Walking a two-helix minibinder through substitutions against a Legionella kinase

The target here is serine/threonine-protein kinase B from Legionella, possibly just one domain of it. The binder is a 69-residue minibinder.

Target sequence: MKIILLTSLIIISPLTLAKSYYEPHHIQVFKEKGVCDGCDLSGFDLTTNKNGPIVLKNSNLIRSNFYSPGNRQYSDFSNVMGLRFSMYDGEFSYSNFTNADLRNANLRYNNFTSADFTGANLTGADFYRVNLYHAKISSEQLKSVENICGAILPDGTEKDC
Starting binder sequence: MTEEQRRVFNHVVRIMRKLLENQKALNKSVDVRELTEEVLRDVAEALGVDLSEEEFEEMVDEVLEELKK

Predicted structure:
Amino acid sequence: MKIILLTSLIIISPLTLAKSYYEPHHIQVFKEKGVCDGCDLSGFDLTTNKNGPIVLKNSNLIRSNFYSPGNRQYSDFSNVMGLRFSMYDGEFSYSNFTNADLRNANLRYNNFTSADFTGANLTGADFYRVNLYHAKISSEQLKSVENICGAILPDGTEKDC
Amino acid sequence: MTEEQRRVFNHVVRIMRKLLENQKALNKSVDVRELTEEVLRDVAEALGVDLSEEEFEEMVDEVLEELKK
């Protein structure tokens, strides 16, 4: 009778156990491979020490954070659910944000040169000192953001603070 | 400097280098100390790191010195 193997007691907090059982695979895959299509990464710290394009399309990033993402040119954030997503100081030139929900996202200090925001919801987003040179972003979208002070606009001019 | 404060410092330096490169490309001048103070406040708040007045001023000076390299 070997059932006693299952009586080994490891005390894991309910919160730790829940995250371990529901989401450990998605966050581990993303941090290891830089690719997680249609994943639930909500509430996680996505920070890695890696560079290169990432794929997070169709993923849930609600209230997740990604501080200092590194060089991430040509990344894919299309169709993400990014309500209150926080992402600082990344290099996202030529990246795809089409149809992303970025309402109230904190996107300060990012380089979005030539990025595509077509169809993205930017209402209430914080674009403080972002670079949008040659980005595909409409004037209606720009008017919807909460803060664009110090940004480089698509035409190359700087928005005054 | 604590490990948390080191994280703030490194993040501020990286942001400041990016911002100053952009200003140079636009042929614009900027008050580097004032901008450093703004960035430091933002990063410290974002990372949940409290700085005393003395620690804040000390880190500003350290960032400015690092930017000369």

The starting design laid two helices against the target. On helix 1, Arg14 and Lys18 paired with the target's acidic loop residues Asp89 and Glu91, His11 sat against Ser68, Tyr88 and Asp89, and Leu19 rested on Tyr109 and Arg129. Further along, Leu26 met Ile152, while Gln23 and the loop residue Lys28 both reached Glu158. On helix 2, Leu35 lay against Arg129, Glu38 hydrogen-bonded to Tyr128, Asp42 paired with Arg108 and touched Tyr109, and Ala46 and Leu47 covered Tyr67 and Tyr88. Both the poses and the effects on binding described below are computational calls, based on how a structure prediction model scored the interface; nothing was measured.

Each variant was built on the running best at that point.

1. Applied to this binder, Gln23Lys, in helix 1, was predicted to be beneficial for binding the target. It became the running best. The original glutamine made a hydrogen bond to the target's Glu158. Lysine replaced that with a salt bridge to the same residue, although it also put a positive charge close to the target's Arg129. The likely reason for the gain is charge: a full positive charge suits an acidic partner better than a neutral amide does, and here that seems to have outweighed the nearby arginine.

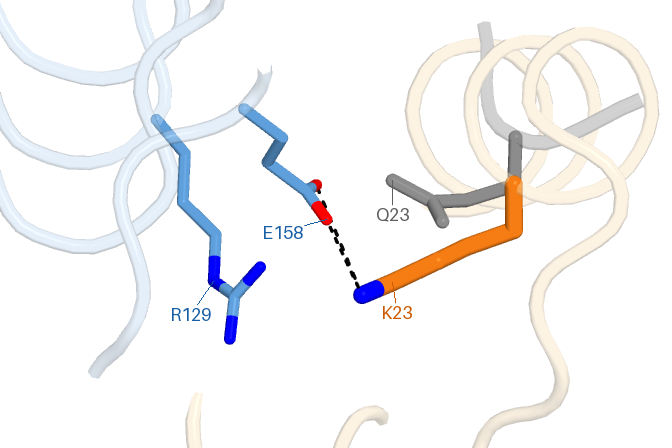
Close-up of Gln23Lys, with the old side chain in gray, the new one in orange and the target's Arg129 and Glu158 in blue. The close-ups each come from a single predicted structure, whose polar contacts are dashed; the text follows the consensus of the predictions, so the two can differ.

2. For His11Lys, near the start of helix 1, the predicted affinity flag read flat. The running best stayed as it was. His11 had rested against the target's Ser68 and Asp89 and hydrogen-bonded to Asp89. Lys11 formed a salt bridge with Asp89 and its side chain hydrogen-bonded to the backbone of Tyr67, but the contact with Ser68 went, and so did the hydrogen bond from the binder's Arg14 to Ser68. The gains and losses probably cancelled out.

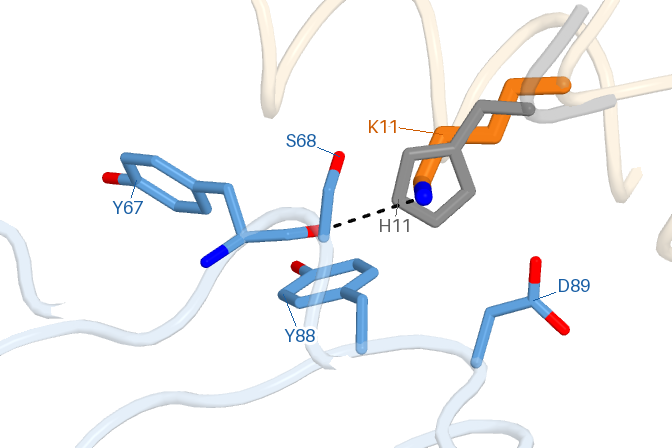
Close-up of His11Lys with the target's Tyr67, Ser68, Tyr88 and Asp89.

3. Scoring of Arg14Ile, in helix 1, against the target placed it far below the running best in predicted binding. It was not kept. Arg14 had hydrogen-bonded to the target's Ser68 and formed a salt bridge with Asp89. With isoleucine there, the model no longer settled on a reliable placement, so there are no new contacts to read. Isoleucine has no charge to offer Asp89, which is the probable cause.

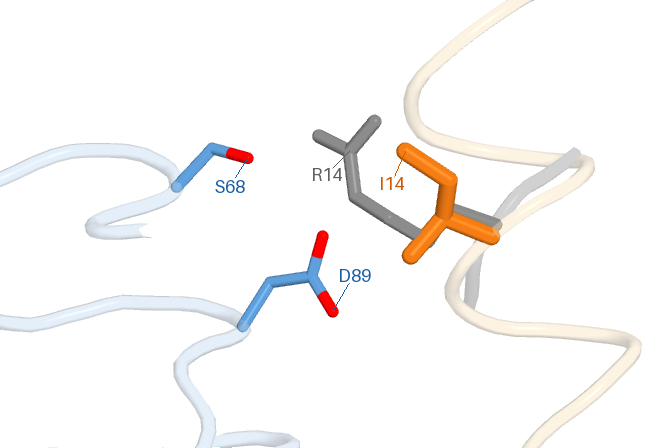
Close-up of Arg14Ile with the target's Ser68 and Asp89.

4. For the Leu26His variant, toward the end of helix 1, the predicted binding affinity declined sharply. The running best was unchanged. Leu26 had been lying against the target's Glu158, and the histidine version gave no dependable pose. Histidine is more polar than leucine and may suit this spot less well, but the contacts don't show why the drop was so large.

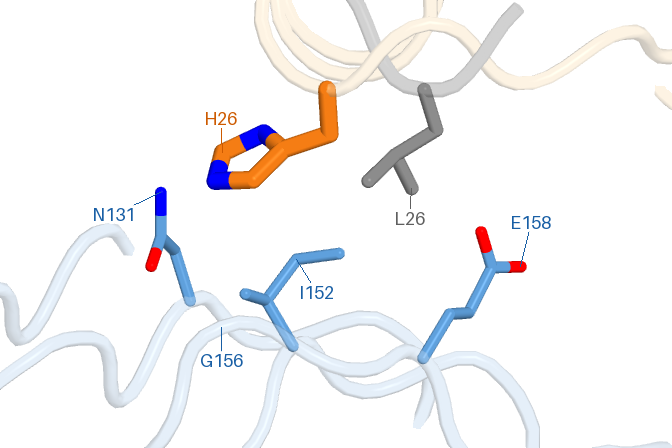
Close-up of Leu26His with the target's Asn131, Ile152, Gly156 and Glu158.

5. The modelled interaction between the target and the Leu19Gln variant, in the middle of helix 1, was essentially unaffected. The running best stayed in place. Leu19 had rested on the target's Arg129. Gln19 kept that contact and added a side-chain hydrogen bond to the backbone of Arg129, while the binder's Leu26 picked up contact with Ile152. Glutamine is close to leucine in size, which may be why the swap was tolerated. The contacts don't explain why the extra hydrogen bond brought no predicted gain.

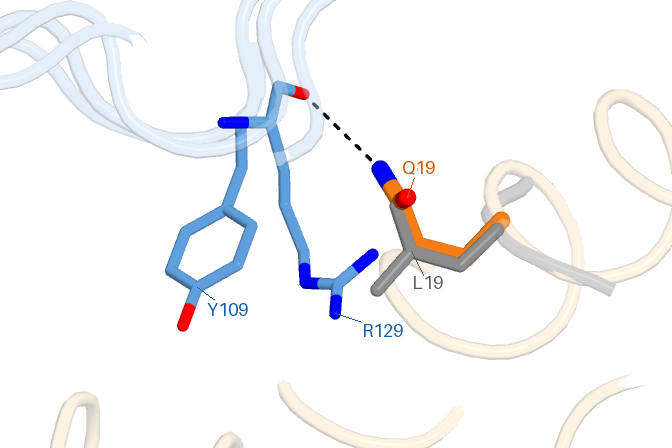
Close-up of Leu19Gln with the target's Tyr109 and Arg129.

6. Following Leu19Tyr, at the same helix 1 position, this binder was predicted to bind the target much less tightly. It was dropped. The starting point was again Leu19 against the target's Arg129, but with tyrosine the model found no placement it could trust. Tyrosine is considerably bulkier than either leucine or glutamine, so size is the likeliest problem.

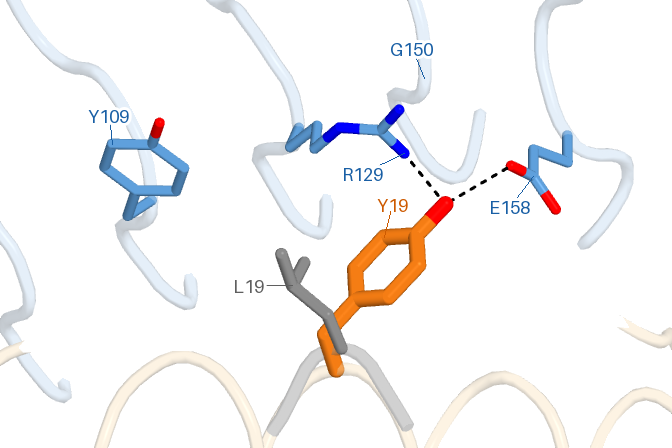
Close-up of Leu19Tyr with the target's Tyr109, Arg129, Gly150 and Glu158.

7. Applied to this binder, Arg14Tyr, back in helix 1, was predicted to be strongly detrimental to binding the target. The running best carried on unchanged. This time there was a pose to look at: Tyr14 lay against the target's Asp89 and hydrogen-bonded to Glu91. What it gave up was Arg14's salt bridge with Asp89 and its hydrogen bond to Ser68. As with isoleucine at this position, the loss of positive charge beside an acidic residue is the probable reason.

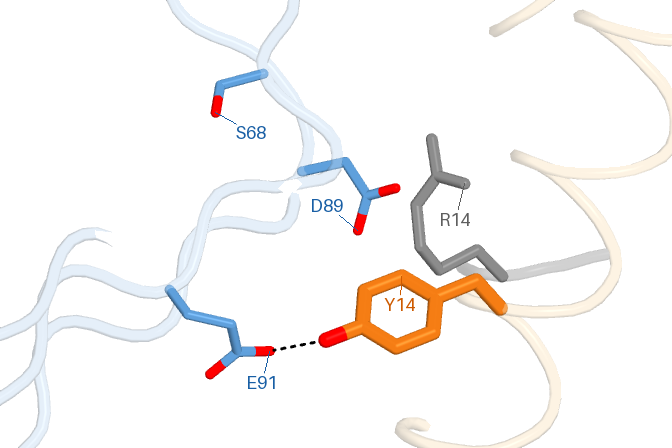
Close-up of Arg14Tyr with the target's Ser68, Asp89 and Glu91.

8. For Glu38His, in helix 2, the predicted affinity flag read down, and by a wide margin. The variant was set aside. Glu38 had hydrogen-bonded to the target's Tyr128. His38 made only slight contact with Tyr109 and Tyr128, with no hydrogen bond to either. Losing that polar contact probably hurt, though it seems a small change to account for so large a predicted drop.

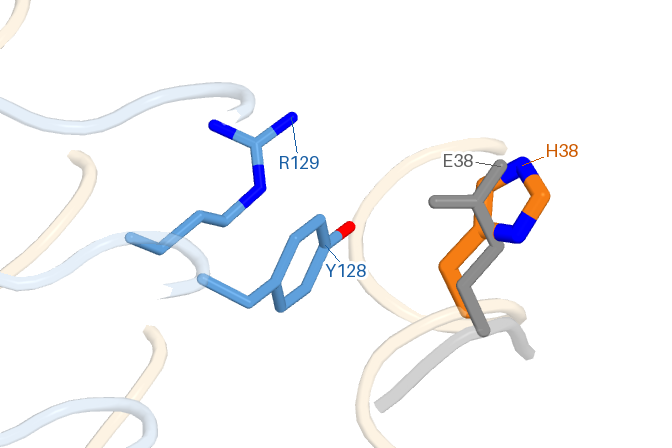
Close-up of Glu38His with the target's Tyr128 and Arg129.

9. Scoring of Lys28Leu, in the loop after helix 1, against the target placed it below the running best in predicted binding, a plain drop rather than a large one. The running best stayed. Lys28 had formed a salt bridge with the target's Glu158, whereas Leu28 only grazed that residue. Elsewhere, the binder's Lys18 gained side-chain hydrogen bonds to the backbone of Asp89 and Gly90, and Leu26 moved from Glu158 to Ile152, while His11 lost Ser68. The simplest reading is that an uncharged side chain could not replace the pairing with Glu158.

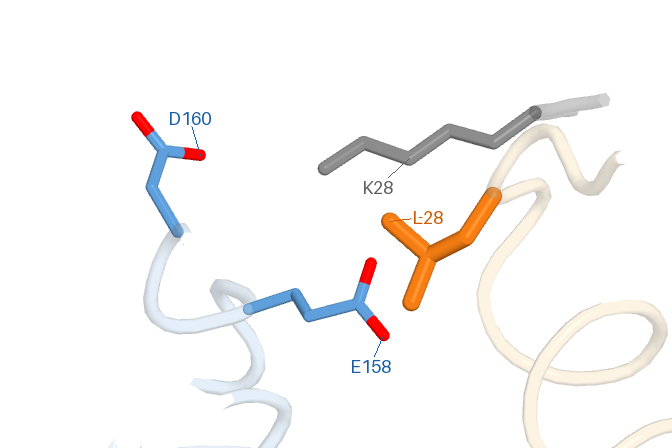
Close-up of Lys28Leu with the target's Glu158 and Asp160.

10. For the Asp42Pro variant, in helix 2, the predicted binding affinity declined sharply. It was not carried forward. Asp42 had paired with the target's Arg108 and both hydrogen-bonded to and rested against Tyr109. With proline, no trustworthy pose came out. Proline lacks the negative charge and is also a poor fit inside a helix, so this variant can't tell those two likely causes apart.

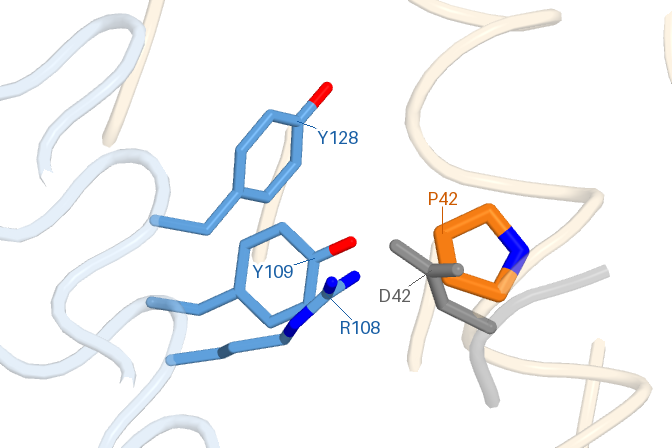
Close-up of Asp42Pro with the target's Arg108, Tyr109 and Tyr128.

11. The modelled interaction between the target and the Lys28Glu variant, in the same loop as before, suffered badly. The running best was kept. Lys28's salt bridge with the target's Glu158 was the contact at stake, and the glutamate version had no reliable placement. Glutamate would set a negative charge against a negative charge, which fits with this swap faring worse than the uncharged leucine did.

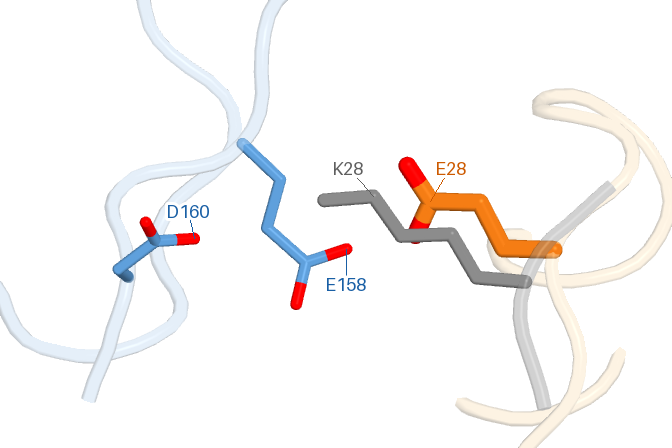
Close-up of Lys28Glu with the target's Glu158 and Asp160.

12. Following Leu35Glu, in helix 2, this binder was predicted to bind the target much less tightly. The substitution was discarded. Leu35 had rested on the target's Arg129, and the model could not place the glutamate version with any confidence. On charge alone, glutamate near an arginine might have looked attractive, so the contacts don't explain this result.

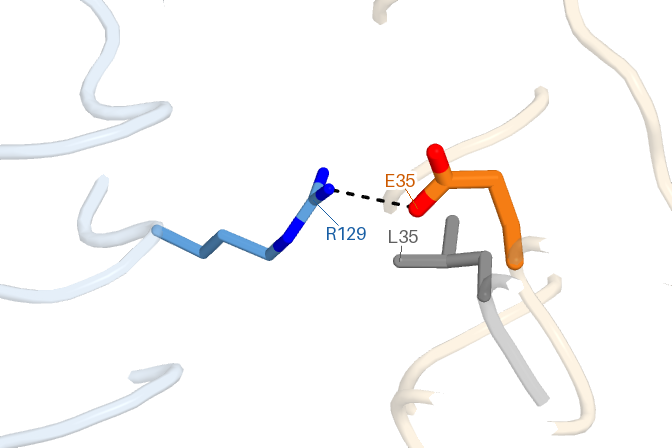
Close-up of Leu35Glu with the target's Arg129.

13. Applied to this binder, Lys28Arg, in the loop once more, was predicted to be neutral for binding the target. The running best did not change. Arg28 kept the salt bridge with the target's Glu158, added one with Asp160 and lay against Glu158 as well. The binder's Lys23 also came to rest on Glu158, and Leu26 touched Ile152. Keeping the positive charge probably preserved binding, but the contacts don't show why the additional ones earned nothing.

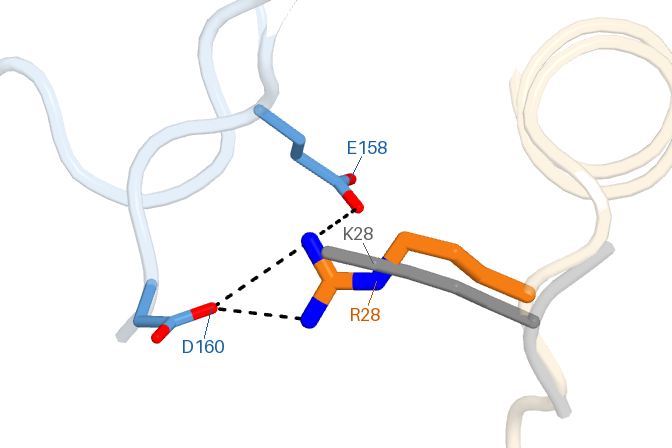
Close-up of Lys28Arg with the target's Glu158 and Asp160.

14. For Ala46Glu, in helix 2, the predicted affinity flag read up. This variant became the running best, carrying Lys23 along with it. Ala46 had done little more than rest on the target's Tyr88. Glu46 hydrogen-bonded to Tyr67, Ser86 and Asn106 and lay against both tyrosines. Nearby, His11 and Arg14 let go of Ser68, His11 hydrogen-bonded to the backbone of Tyr67, Arg14 settled on Pro69, and Asp42 made a backbone hydrogen bond to Tyr88. The likely gain came from a longer, polar side chain reaching polar groups that alanine could not.

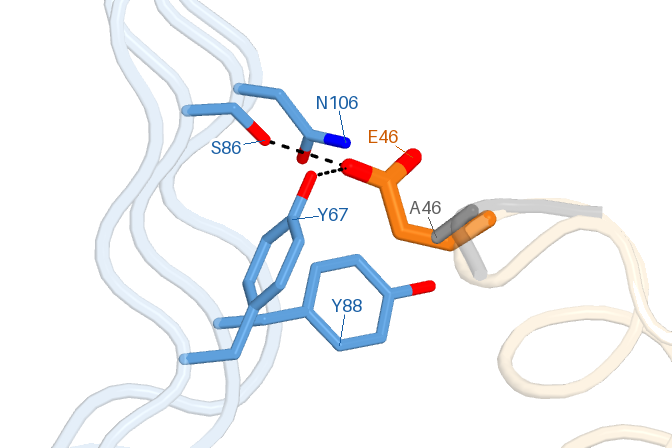
Close-up of Ala46Glu with the target's Tyr67, Ser86, Tyr88 and Asn106.

15. Scoring of Val43Thr, in helix 2, against the target placed it above the running best in predicted binding. It took over as the running best, with Lys23 and Glu46 retained. Val43 had simply rested on the target's Tyr88. Thr43 kept that contact and added hydrogen bonds to Tyr88 from both its side chain and its backbone. Asp42's backbone hydrogen bond to Tyr88 disappeared, and His11 exchanged its hydrogen bond to the Tyr67 backbone for contact with Asp89. Threonine is about valine's size but carries a hydroxyl, which probably accounts for the benefit.

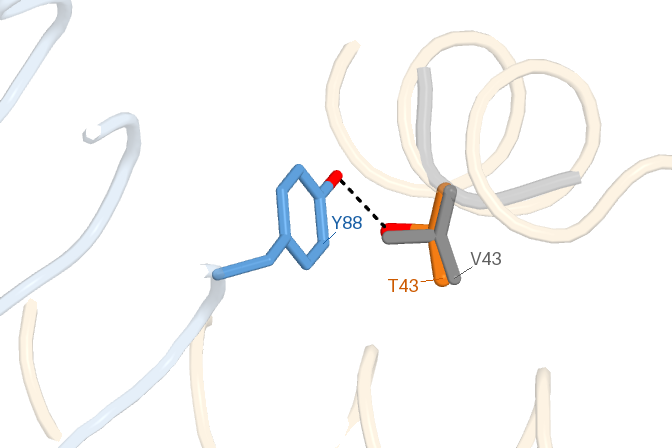
Close-up of Val43Thr with the target's Tyr88.

16. For the Lys18Asp variant, in helix 1, the predicted binding affinity declined sharply. The running best stood. Lys18 had formed salt bridges with the target's Asp89 and Glu91, and its side chain had hydrogen-bonded to the backbone of Gly90 and Tyr109. No dependable pose emerged with aspartate. Putting a negative charge in front of two acidic residues is the probable fault.

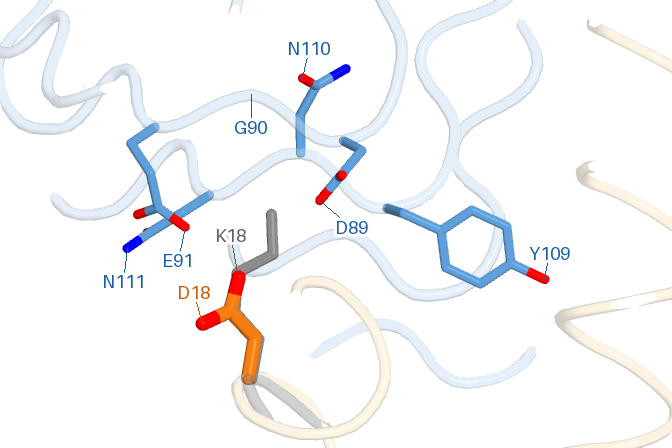
Close-up of Lys18Asp, with the variant laid onto the earlier design's pose, and the target's Asp89, Gly90, Glu91, Tyr109, Asn110 and Asn111.

The best design overall was therefore the one carrying Gln23Lys, Ala46Glu and Val43Thr, and it was predicted to bind far better than the starting design.

Final binder sequence: MTEEQRRVFNHVVRIMRKLLENKKALNKSVDVRELTEEVLRDTAEELGVDLSEEEFEEMVDEVLEELKK

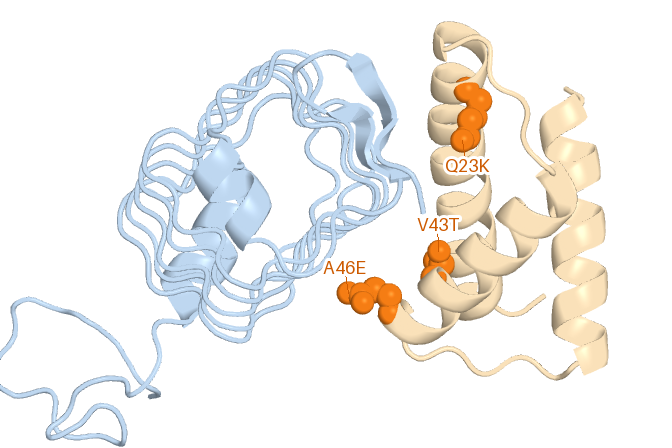
The whole final complex, with the target in pale blue, the binder in pale orange and the side chains that differ from the start shown as orange spheres.

So what does this target want from a binder? The predictions favor positive charge along helix 1 and the loop after it. Position 14 wants arginine for the target's Asp89, since both uncharged replacements fared far worse. Position 18 wants lysine facing Asp89 and Glu91, and an acid there should be avoided. Around Glu158, lysine suits position 23, and either lysine or arginine suits position 28, where a neutral side chain cost binding and an acidic one cost more.

On helix 2, the predictions favor side chains that can hydrogen-bond around the target's Tyr67 and Tyr88: glutamate at 46 and threonine at 43. Asp42, facing Arg108 and Tyr109, looks worth keeping, though proline was the only replacement tried. Glu38 also did better than histidine.

Leucine is the safe choice at 26 and 35, but each was tested with only one polar replacement. Position 19 accepted leucine or glutamine but not bulky tyrosine, and position 11 accepted histidine or lysine. Above all, avoid placing acids against the target's Asp89, Glu91 and Glu158, and don't count on extra contacts alone to improve predicted binding.